The site on subunit F of a TACK-group V-type ATP synthase posed a problem of mixed chemistry. Its strands and helices presented hydrocarbon side chains, while charged groups lay around them. A binder had to cover the former without stranding the latter away from water.

Target sequence: MNGVGRVVFVGNRYIGMLMEAIGAEAIPVFDVIDAEKQVRTLVSDDDVDVLVLTEDIYIELISRHIKFKKEGTNRPILVVLPNLEGSVGKRVEDLYNLVSQAVGVKLQLKG

Starting minibinder: MSEEEKEKLKEILEELDEEIAEIIAEVFEEEGDPEIIERFKKVAEKLEKGEDTEELEEEIEKEFSRFVKAAAKAIKLLVKIRKKLKKLLEEGE

Computed backbone of the complex, before any changes:
Amino acid sequence: MNGVGRVVFVGNRYIGMLMEAIGAEAIPVFDVIDAEKQVRTLVSDDDVDVLVLTEDIYIELISRHIKFKKEGTNRPILVVLPNLEGSVGKRVEDLYNLVSQAVGVKLQLKG
Amino acid sequence: MSEEEKEKLKEILEELDEEIAEIIAEVFEEEGDPEIIERFKKVAEKLEKGEDTEELEEEIEKEFSRFVKAAAKAIKLLVKIRKKLKKLLEEGE
Repeated sequence: MNGVGRVVFVGNRYIGMLMEAIGAEAIPVFDVIDAEKQVRTLVSDDDVDVLVLTEDIYIELISRHIKFKKEGTNRPILVVLPNLEGSVGKRVEDLYNLVSQAVGVKLQLKG
Repeated sequence: MSEEEKEKLKEILEELDEEIAEIIAEVFEEEGDPEIIERFKKVAEKLEKGEDTEELEEEIEKEFSRFVKAAAKAIKLLVKIRKKLKKLLEEGE
């Protein structure tokens, strides 16, 4: 019973590292087929309270008719993050890489 | 940071605020109680300020469904992301 209520991100590895730094689980995926498989599993998992996706993955999965709520429930809560594209996306990615290179901060955040 | 990058980052911050508002609207639609909405507004305010929300989350858990608790967690995550992006914008000044 304790430990239910997972907050899980599915998406880009670099955004996933940001998610873990702020307390979410991250499942990195490299293509939409893997993303679909992970999301189907997570939506069916009664322990998952919050599912976090980036907008690009969300749009792809909608086109594949994926359901984001478990049938008969209002779980999980879906969070759709705006895409970080172009130079802004690169700046966020570079900032995180700099923090990762300063490894002490990352280790402290993970414990 | 270029003016184009600053403007795009401001757009992203606005989209995060819209996502927070949509989660709050979903909670109001499911529960329909203005008191619940007021509590989520307080959670969002505290998370924006970087303050601890644990006490408010415990109150929500004791009085409200697991669904409402999940919504509080989702808002907390979005506010944390928002804070990091605001810091990036400020450092680009």

The starting design faced this surface with its first and fourth helices. Nothing was measured: all structures and effects on binding were predicted by a model. Each candidate was made from, and compared with, the best design so far, and replacements always refer to the binder.

## Candidate 1

The first candidate combined Arg66→Asn with Leu88→Phe. Arg66 had formed a salt bridge with target Asp49 and a hydrogen bond to the backbone of target Asp46; Leu88 had rested on target Val92. The prediction, in brief, was much worse binding. Asn66 only grazed target Gly3, and Phe88 found no lasting partner. Either loss could have been responsible.

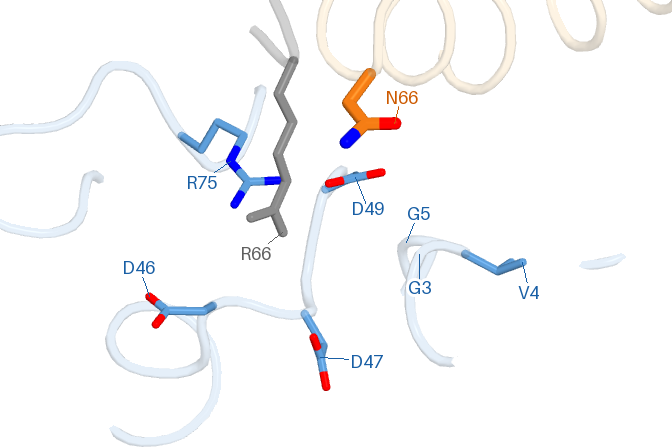
Arg66→Asn near target Asp46 and Asp49, with the old side chain gray, the new one orange and target residues blue. Throughout, dashed lines are the polar contacts of just the one model drawn; the description keeps to bonds found in a majority of the models.

## Candidate 2

Arg66→Glu reversed the charge facing target Asp49, while Lys80→Leu replaced a residue hydrogen-bonded to the backbone of target Ile22. The modelled interface became neither stronger nor weaker. Glu66 merely brushed target Arg75, and Leu80 still lay against target Ile22. Arg66 thus seemed dispensable, perhaps because its salt bridge had been offset by repulsion from target Arg75.

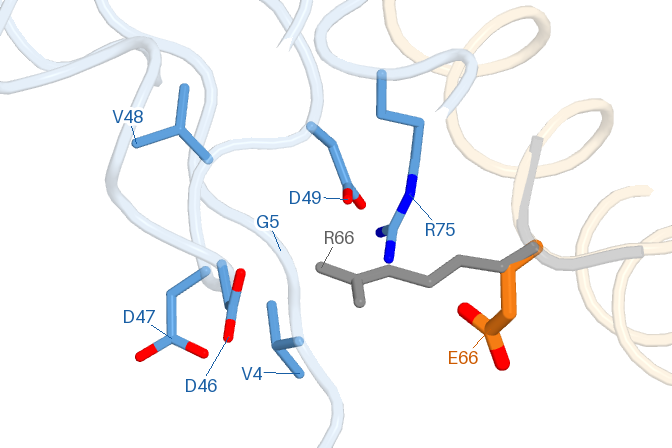
Arg66→Glu beside target Asp46, Asp49 and Arg75.

## Candidate 3

Glu5→Gly and Lys73→Gln replaced residues that had formed salt bridges with target Arg91 and Asp49, respectively. Predicted affinity was maintained. Gly5 made no persistent contact, and Gln73 only skimmed the target's N-terminal residues. Exposed ion pairs often contribute little, since water solvates the separate charges well.

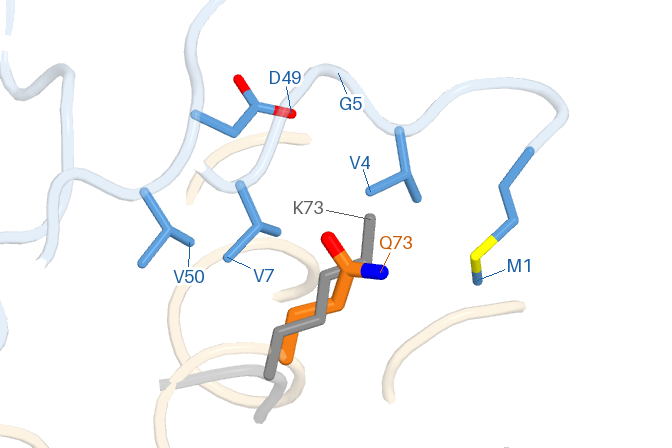
Lys73→Gln near target Gly5, Val7 and Asp49.

## Candidate 4

Glu5→Tyr was paired with Leu9→Asp. Glu5 had met target Ser87, Val88 and Arg91, whereas Leu9 had just reached target Val88. The model expected greatly diminished binding and could not place the binder reliably. Since Glu5 had been expendable, tyrosine's bulk or the new charge at a hydrophobic position was the likelier cause.

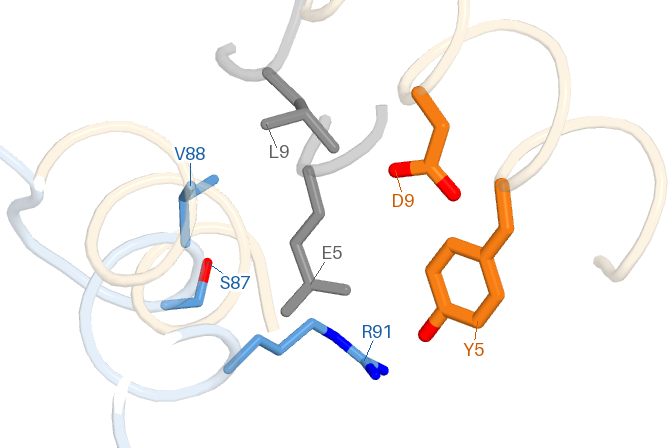
Glu5→Tyr and Leu9→Asp, overlaid on the earlier pose, near target Ser87, Val88 and Arg91.

## Candidate 5

Arg66→Ala removed the side chain paired with target Asp49, and Ile81→Met altered one nestled among target Met19, Ile22 and Leu81. Recognition was predicted to continue essentially unaltered. Ala66 scarcely reached the target, while Met81 met target Leu18, Leu81 and Leu84. A flexible hydrocarbon-like side chain apparently suited this patch too.

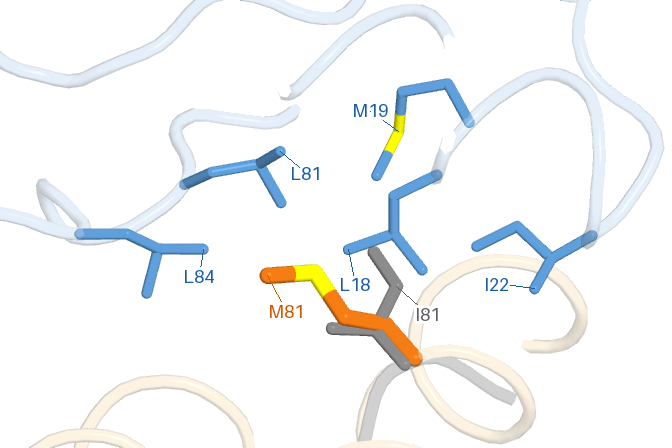
Ile81→Met among target Leu18, Met19, Ile22, Leu81 and Leu84.

## Candidate 6

Glu5→Ser and Lys80→Glu changed the partners of target Arg91 and Ile22, respectively. Together they appeared to have no real effect on computed binding. Ser5 hydrogen-bonded to target Asp94, Glu80 made only glancing contact with target Ile22, and binder Lys73 lost its salt bridge. These polar contacts again seemed exchangeable.

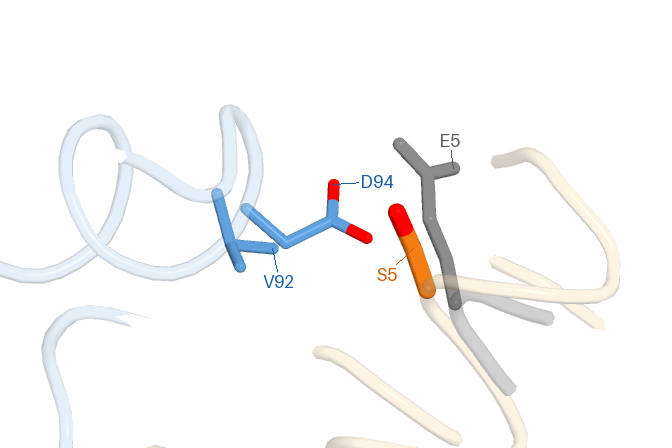
Glu5→Ser near target Val92 and Asp94, with the old binder overlaid on the new pose.

## Candidate 7

Leu77→Tyr and Ile81→Thr changed neighboring residues that had both covered target Met19 and Ile22. The computed verdict was far worse. Tyr77 lay toward target Val7, Gly23 and Ala24, abandoning target Met19 and Val52, and Thr81 reached only target Leu18. One side chain was probably too large for this greasy surface, or the other too small and polar.

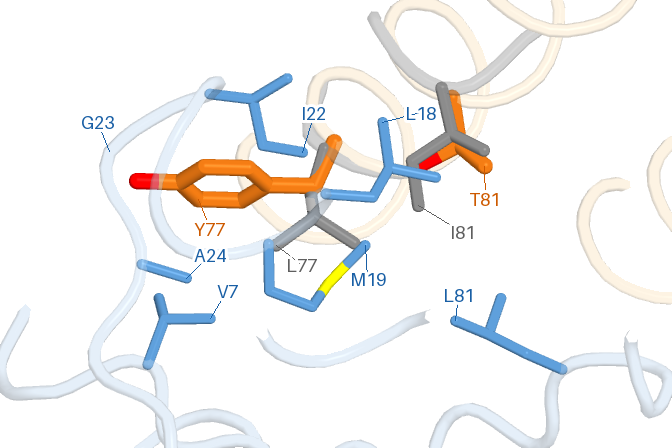
Leu77→Tyr and Ile81→Thr near target Val7, Leu18, Met19 and Ile22.

## Candidate 8

Phe67→Tyr came with Ala70→Pro. Phe67 had lain against target Asn74 and Ile77, and Ala70 against target Asp49. The predicted interface became much weaker. Both new residues kept those partners, so local contacts did not explain the result, although distant binder Glu5 let go of target Ser87 and Val88. Proline, which lacks a backbone NH, may have distorted the fourth helix.

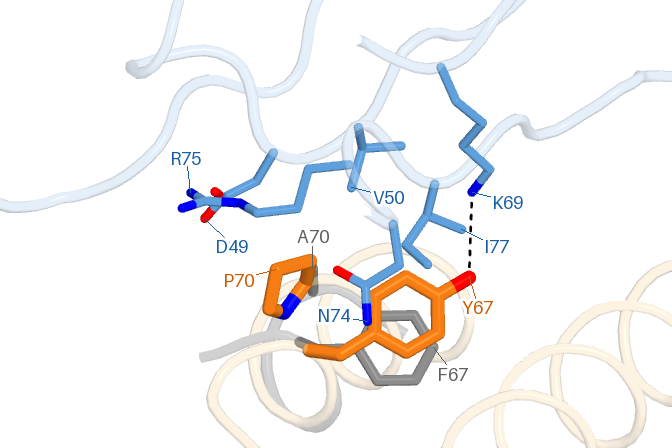
Ala70→Pro and Phe67→Tyr beside target Asp49, Asn74 and Ile77.

## Candidate 9

Lys8→Ile and Ala74→Leu replaced residues touching target Val88 and Val50, respectively. Predicted affinity fell sharply, and no dependable arrangement of the complex emerged. Alanine had sat close to the target's strands, where leucine might not have fitted, though Ile8 could also have contributed.

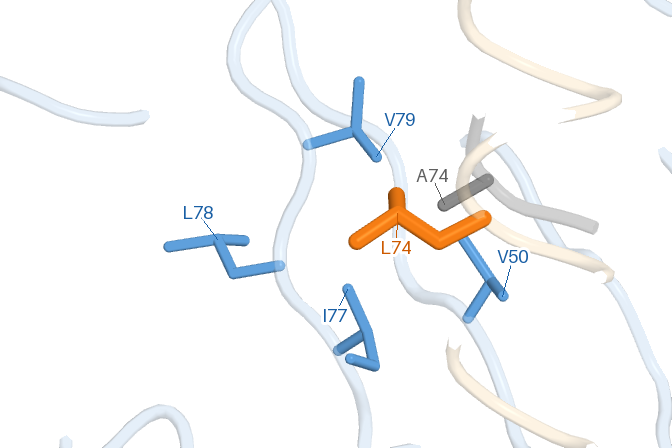
Ala74→Leu, overlaid on the earlier pose, near target Val50, Ile77 and Val79.

## Candidate 10

Ala74→Phe and Ile81→Tyr put rings where side chains had faced target Val50 and the patch around target Met19. The model expected far poorer binding and left the binder's position uncertain. As both enlargements of Ala74 had accompanied large losses, crowding was a plausible cause, but Tyr81 may have added its own.

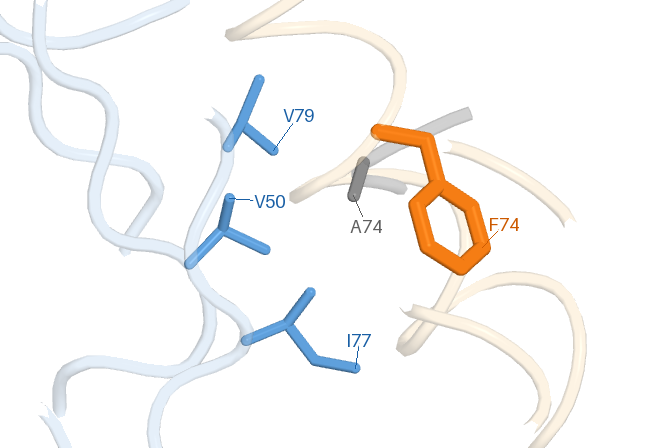
Ala74→Phe, overlaid on the earlier pose, near target Val50, Ile77 and Val79.

## Candidate 11

Leu9→Tyr and Ile23→Gln replaced residues in light contact with target Val88 and Val79, respectively. Recognition was predicted to deteriorate severely, with no trustworthy binding mode. Such slight contacts hardly accounted for this; the aliphatic residues may instead have supported the binder's own helical bundle.

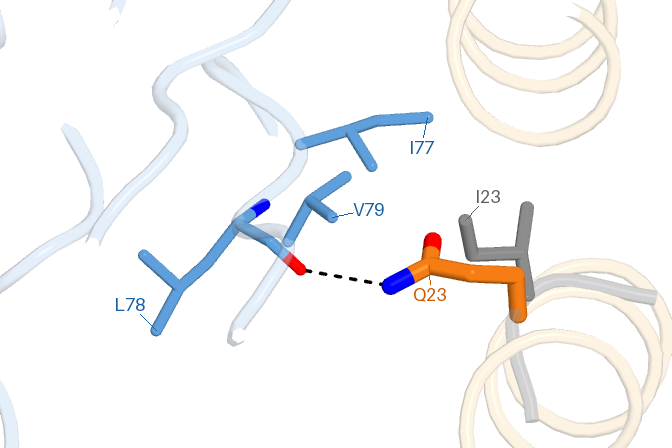
Ile23→Gln near target Ile77, Leu78 and Val79.

## Candidate 12

Glu19→Gln altered a residue hydrogen-bonded to the backbone of target Val80, and Leu77→Gln one that had covered target Met19, Ile22 and Val52. The pair appeared to impair modelled binding greatly, and the complex could not be placed with confidence. Burying an amide among nonpolar groups was probably costly, although the change at position 19 was never tested separately.

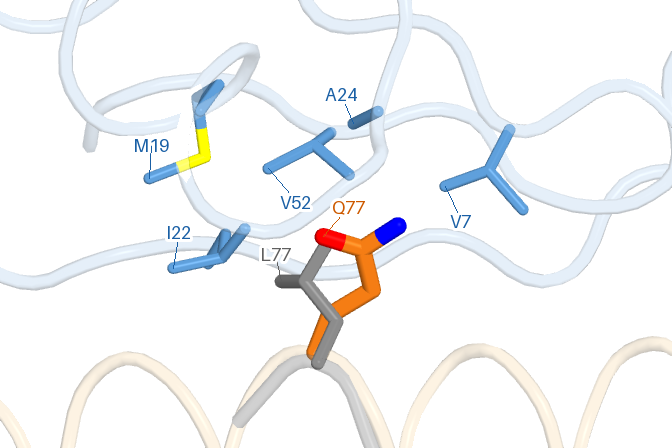
Leu77→Gln, overlaid on the earlier pose, near target Met19, Ile22 and Val52.

## Candidate 13

Ala70→Pro, opposite target Asp49, was now joined by Leu88→Val, opposite target Val92. The prediction could be summed up as much worse. The binder shifted, with Pro70 touching target Asp49 and Arg75, and Val88 meeting target Gln101. Helix distortion was again plausible, but both candidates lacking Leu88 had also fared badly.

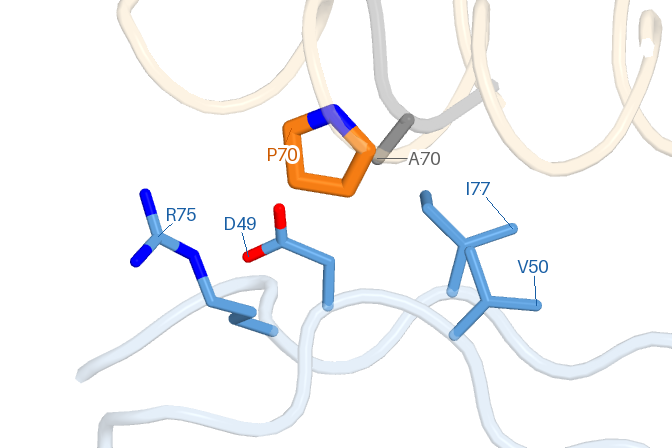
Ala70→Pro near target Asp49, Val50 and Arg75.

## Candidate 14

Glu22→Arg and Lys69→Arg changed residues with no sustained hold on the target. The modelled interface became stronger, and this candidate became the best design so far. Arg22 still had no stable partner, and Arg69 just brushed target Gly3. The contacts did not explain the gain, which may have reflected altered surface charge or helix stability.

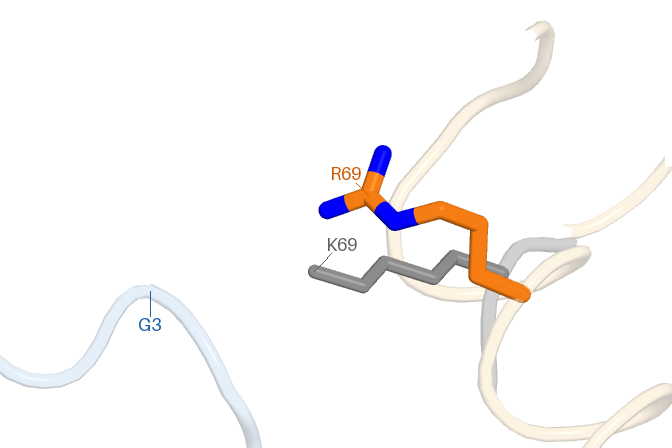
Lys69→Arg near target Gly3.

## Candidate 15

Lys8→Glu reversed a charge beside target Val88, and Thr53→Ile changed a loop residue outside the interface. Predicted affinity improved, and both replacements were carried forward. Glu8 kept the contact with target Val88 and added a hydrogen bond to target Ser87, while Ile53 stayed clear of the target. The new bond offered a likely explanation, though its effect was not isolated.

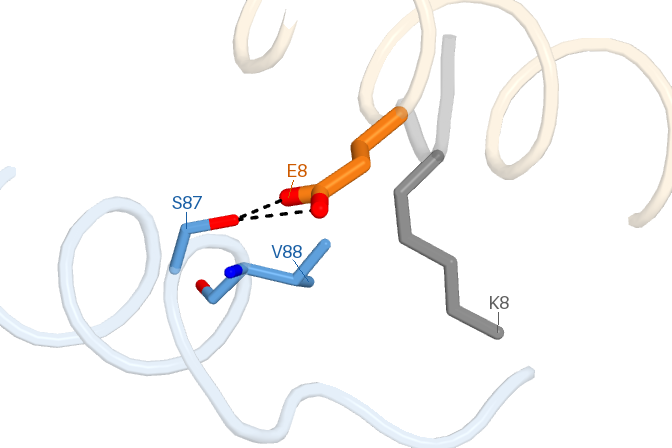
Lys8→Glu beside target Ser87 and Val88.

## Candidate 16

Leu9→Ile was combined with Ile12→Asp. Leu9 now lacked a regular target partner, whereas Ile12 had touched target Pro82, Leu84 and Val88. The model expected about the same binding, and neither replacement was kept. Ile9 stayed off the target, and Asp12 retained target Pro82 and Leu84. Position 12 was presumably exposed enough to tolerate a charge.

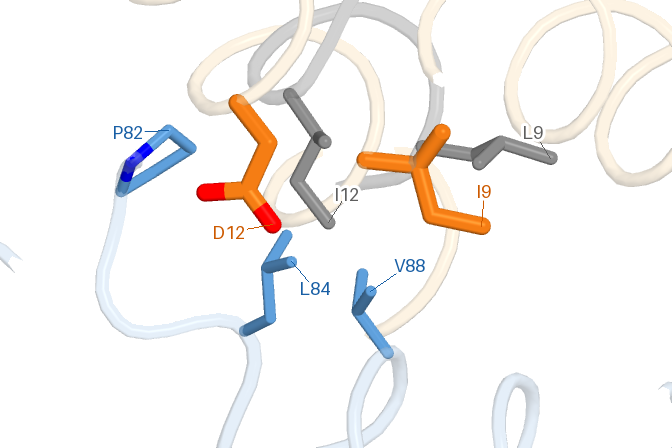
Ile12→Asp and Leu9→Ile near target Pro82, Leu84 and Val88.

## Candidate 17

Ile12→Asp, beside target Pro82, was next paired with Lys73→Val. Lys73 had bonded to target Asp49 and the backbone of target Gly5. Recognition was predicted to remain much as before, and the candidate was set aside. Asp12 again touched target Pro82 and Leu84, and Val73 met target Val4. Binder Arg69 gained a hydrogen bond to the backbone of target Gly3, possibly compensating for the lysine.

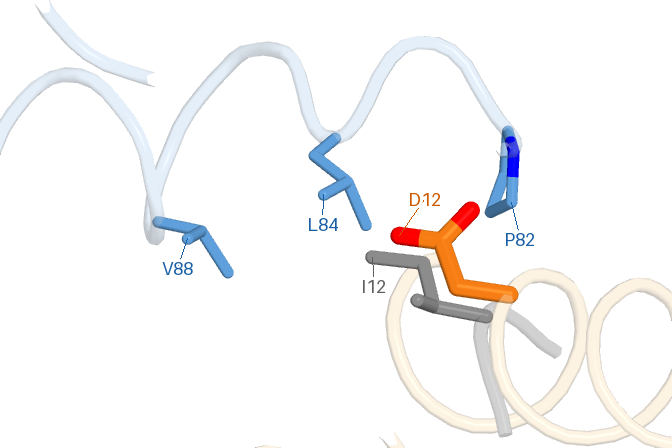
Ile12→Asp near target Pro82, Leu84 and Val88.

## Candidate 18

Ile12→Asp, at the same spot by target Pro82, was combined with Glu48→Lys, in the second helix and off the interface. The pair appeared to improve computed binding and gave a new best design so far. Asp12 now formed a salt bridge with target Arg91, and binder Leu77 and Leu88 gained contacts with target Val52 and Leu98. Lys48 remained out of contact. Because Asp12 had brought no gain with other partners, the benefit probably depended on the combination or on an indirect effect of Lys48.

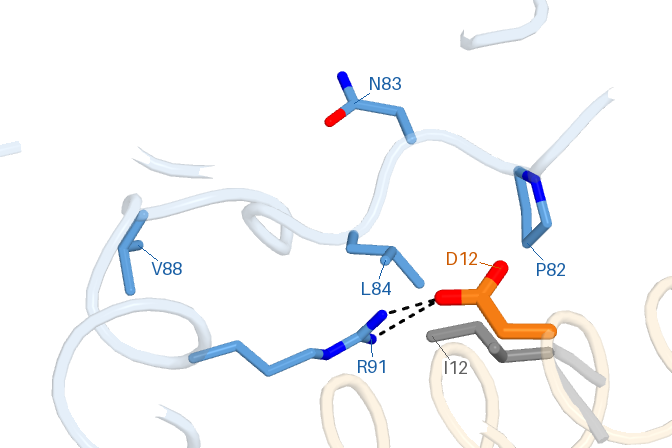
Ile12→Asp near target Pro82, Leu84 and Arg91.

## Candidate 19

Phe67→Gly removed the ring lying against target Asn74 and Ile77, and Lys73→Ile removed the charge paired with target Asp49. In a word, the prediction was worse, and neither replacement was kept. Gly67 hardly reached target Ile77, and Ile73 leaned on target Val4. As Lys73 had been replaceable before, the lost ring and glycine's poor helix propensity were the likelier causes.

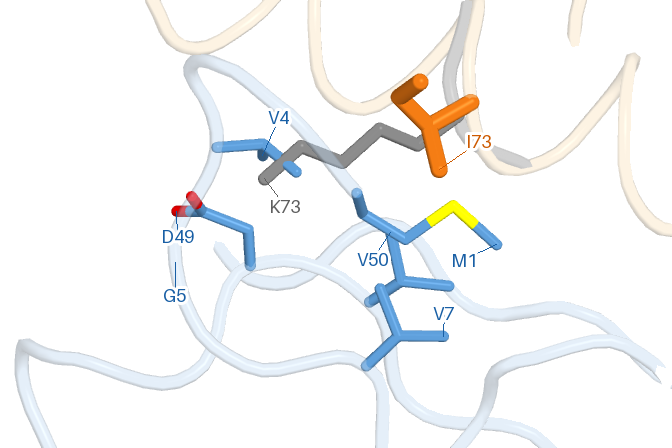
Lys73→Ile near target Val4, Gly5 and Asp49.

## The resulting design

Candidate 18 was the best overall, carrying Lys8→Glu, Ile12→Asp, Glu22→Arg, Glu48→Lys, Thr53→Ile and Lys69→Arg. It was predicted to bind far better than the starting design, with a confidently modelled interface in which Arg22 now hydrogen-bonded to the backbone of target Leu78.

Final sequence: MSEEEKEELKEDLEELDEEIARIIAEVFEEEGDPEIIERFKKVAEKLKKGEDIEELEEEIEKEFSRFVRAAAKAIKLLVKIRKKLKKLLEEGE

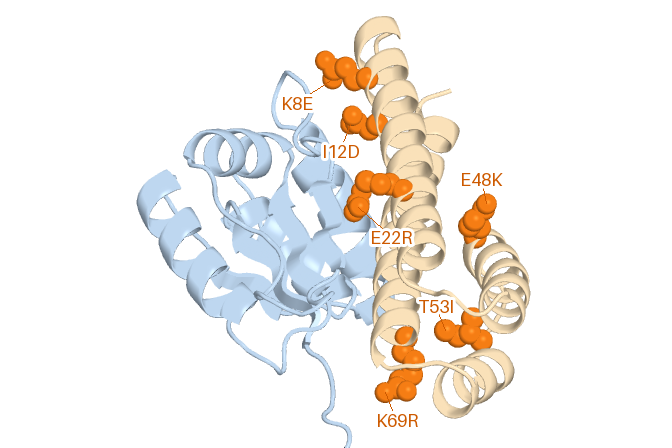
The final complex, with the target pale blue, the binder pale orange and side chains that differ from the start as orange spheres.

## What the target wanted

The predictions favored an intact fourth helix with a closely fitted nonpolar face, although paired replacements left each position's role an inference. That face needed small Ala74 against target Val50, aliphatic Leu77 against target Ile22 and Val52, and isoleucine or methionine at binder position 81 near target Leu81. Phe67 over target Ile77 and Leu88 beside target Leu95 and Leu98 also seemed worth keeping.

On the first helix, the predictions favored aliphatic residues at positions 9 and 23, Glu19 at the backbone of target Val80, and acidic residues at 8 and 12 facing target Ser87 and Arg91. Binder positions 5, 66, 73 and 80 accepted several substitutes despite their original polar bonds. The changes to avoid, according to the model, were proline or glycine within the fourth helix, extra bulk at position 74, and polar or aromatic side chains at 77 and 81.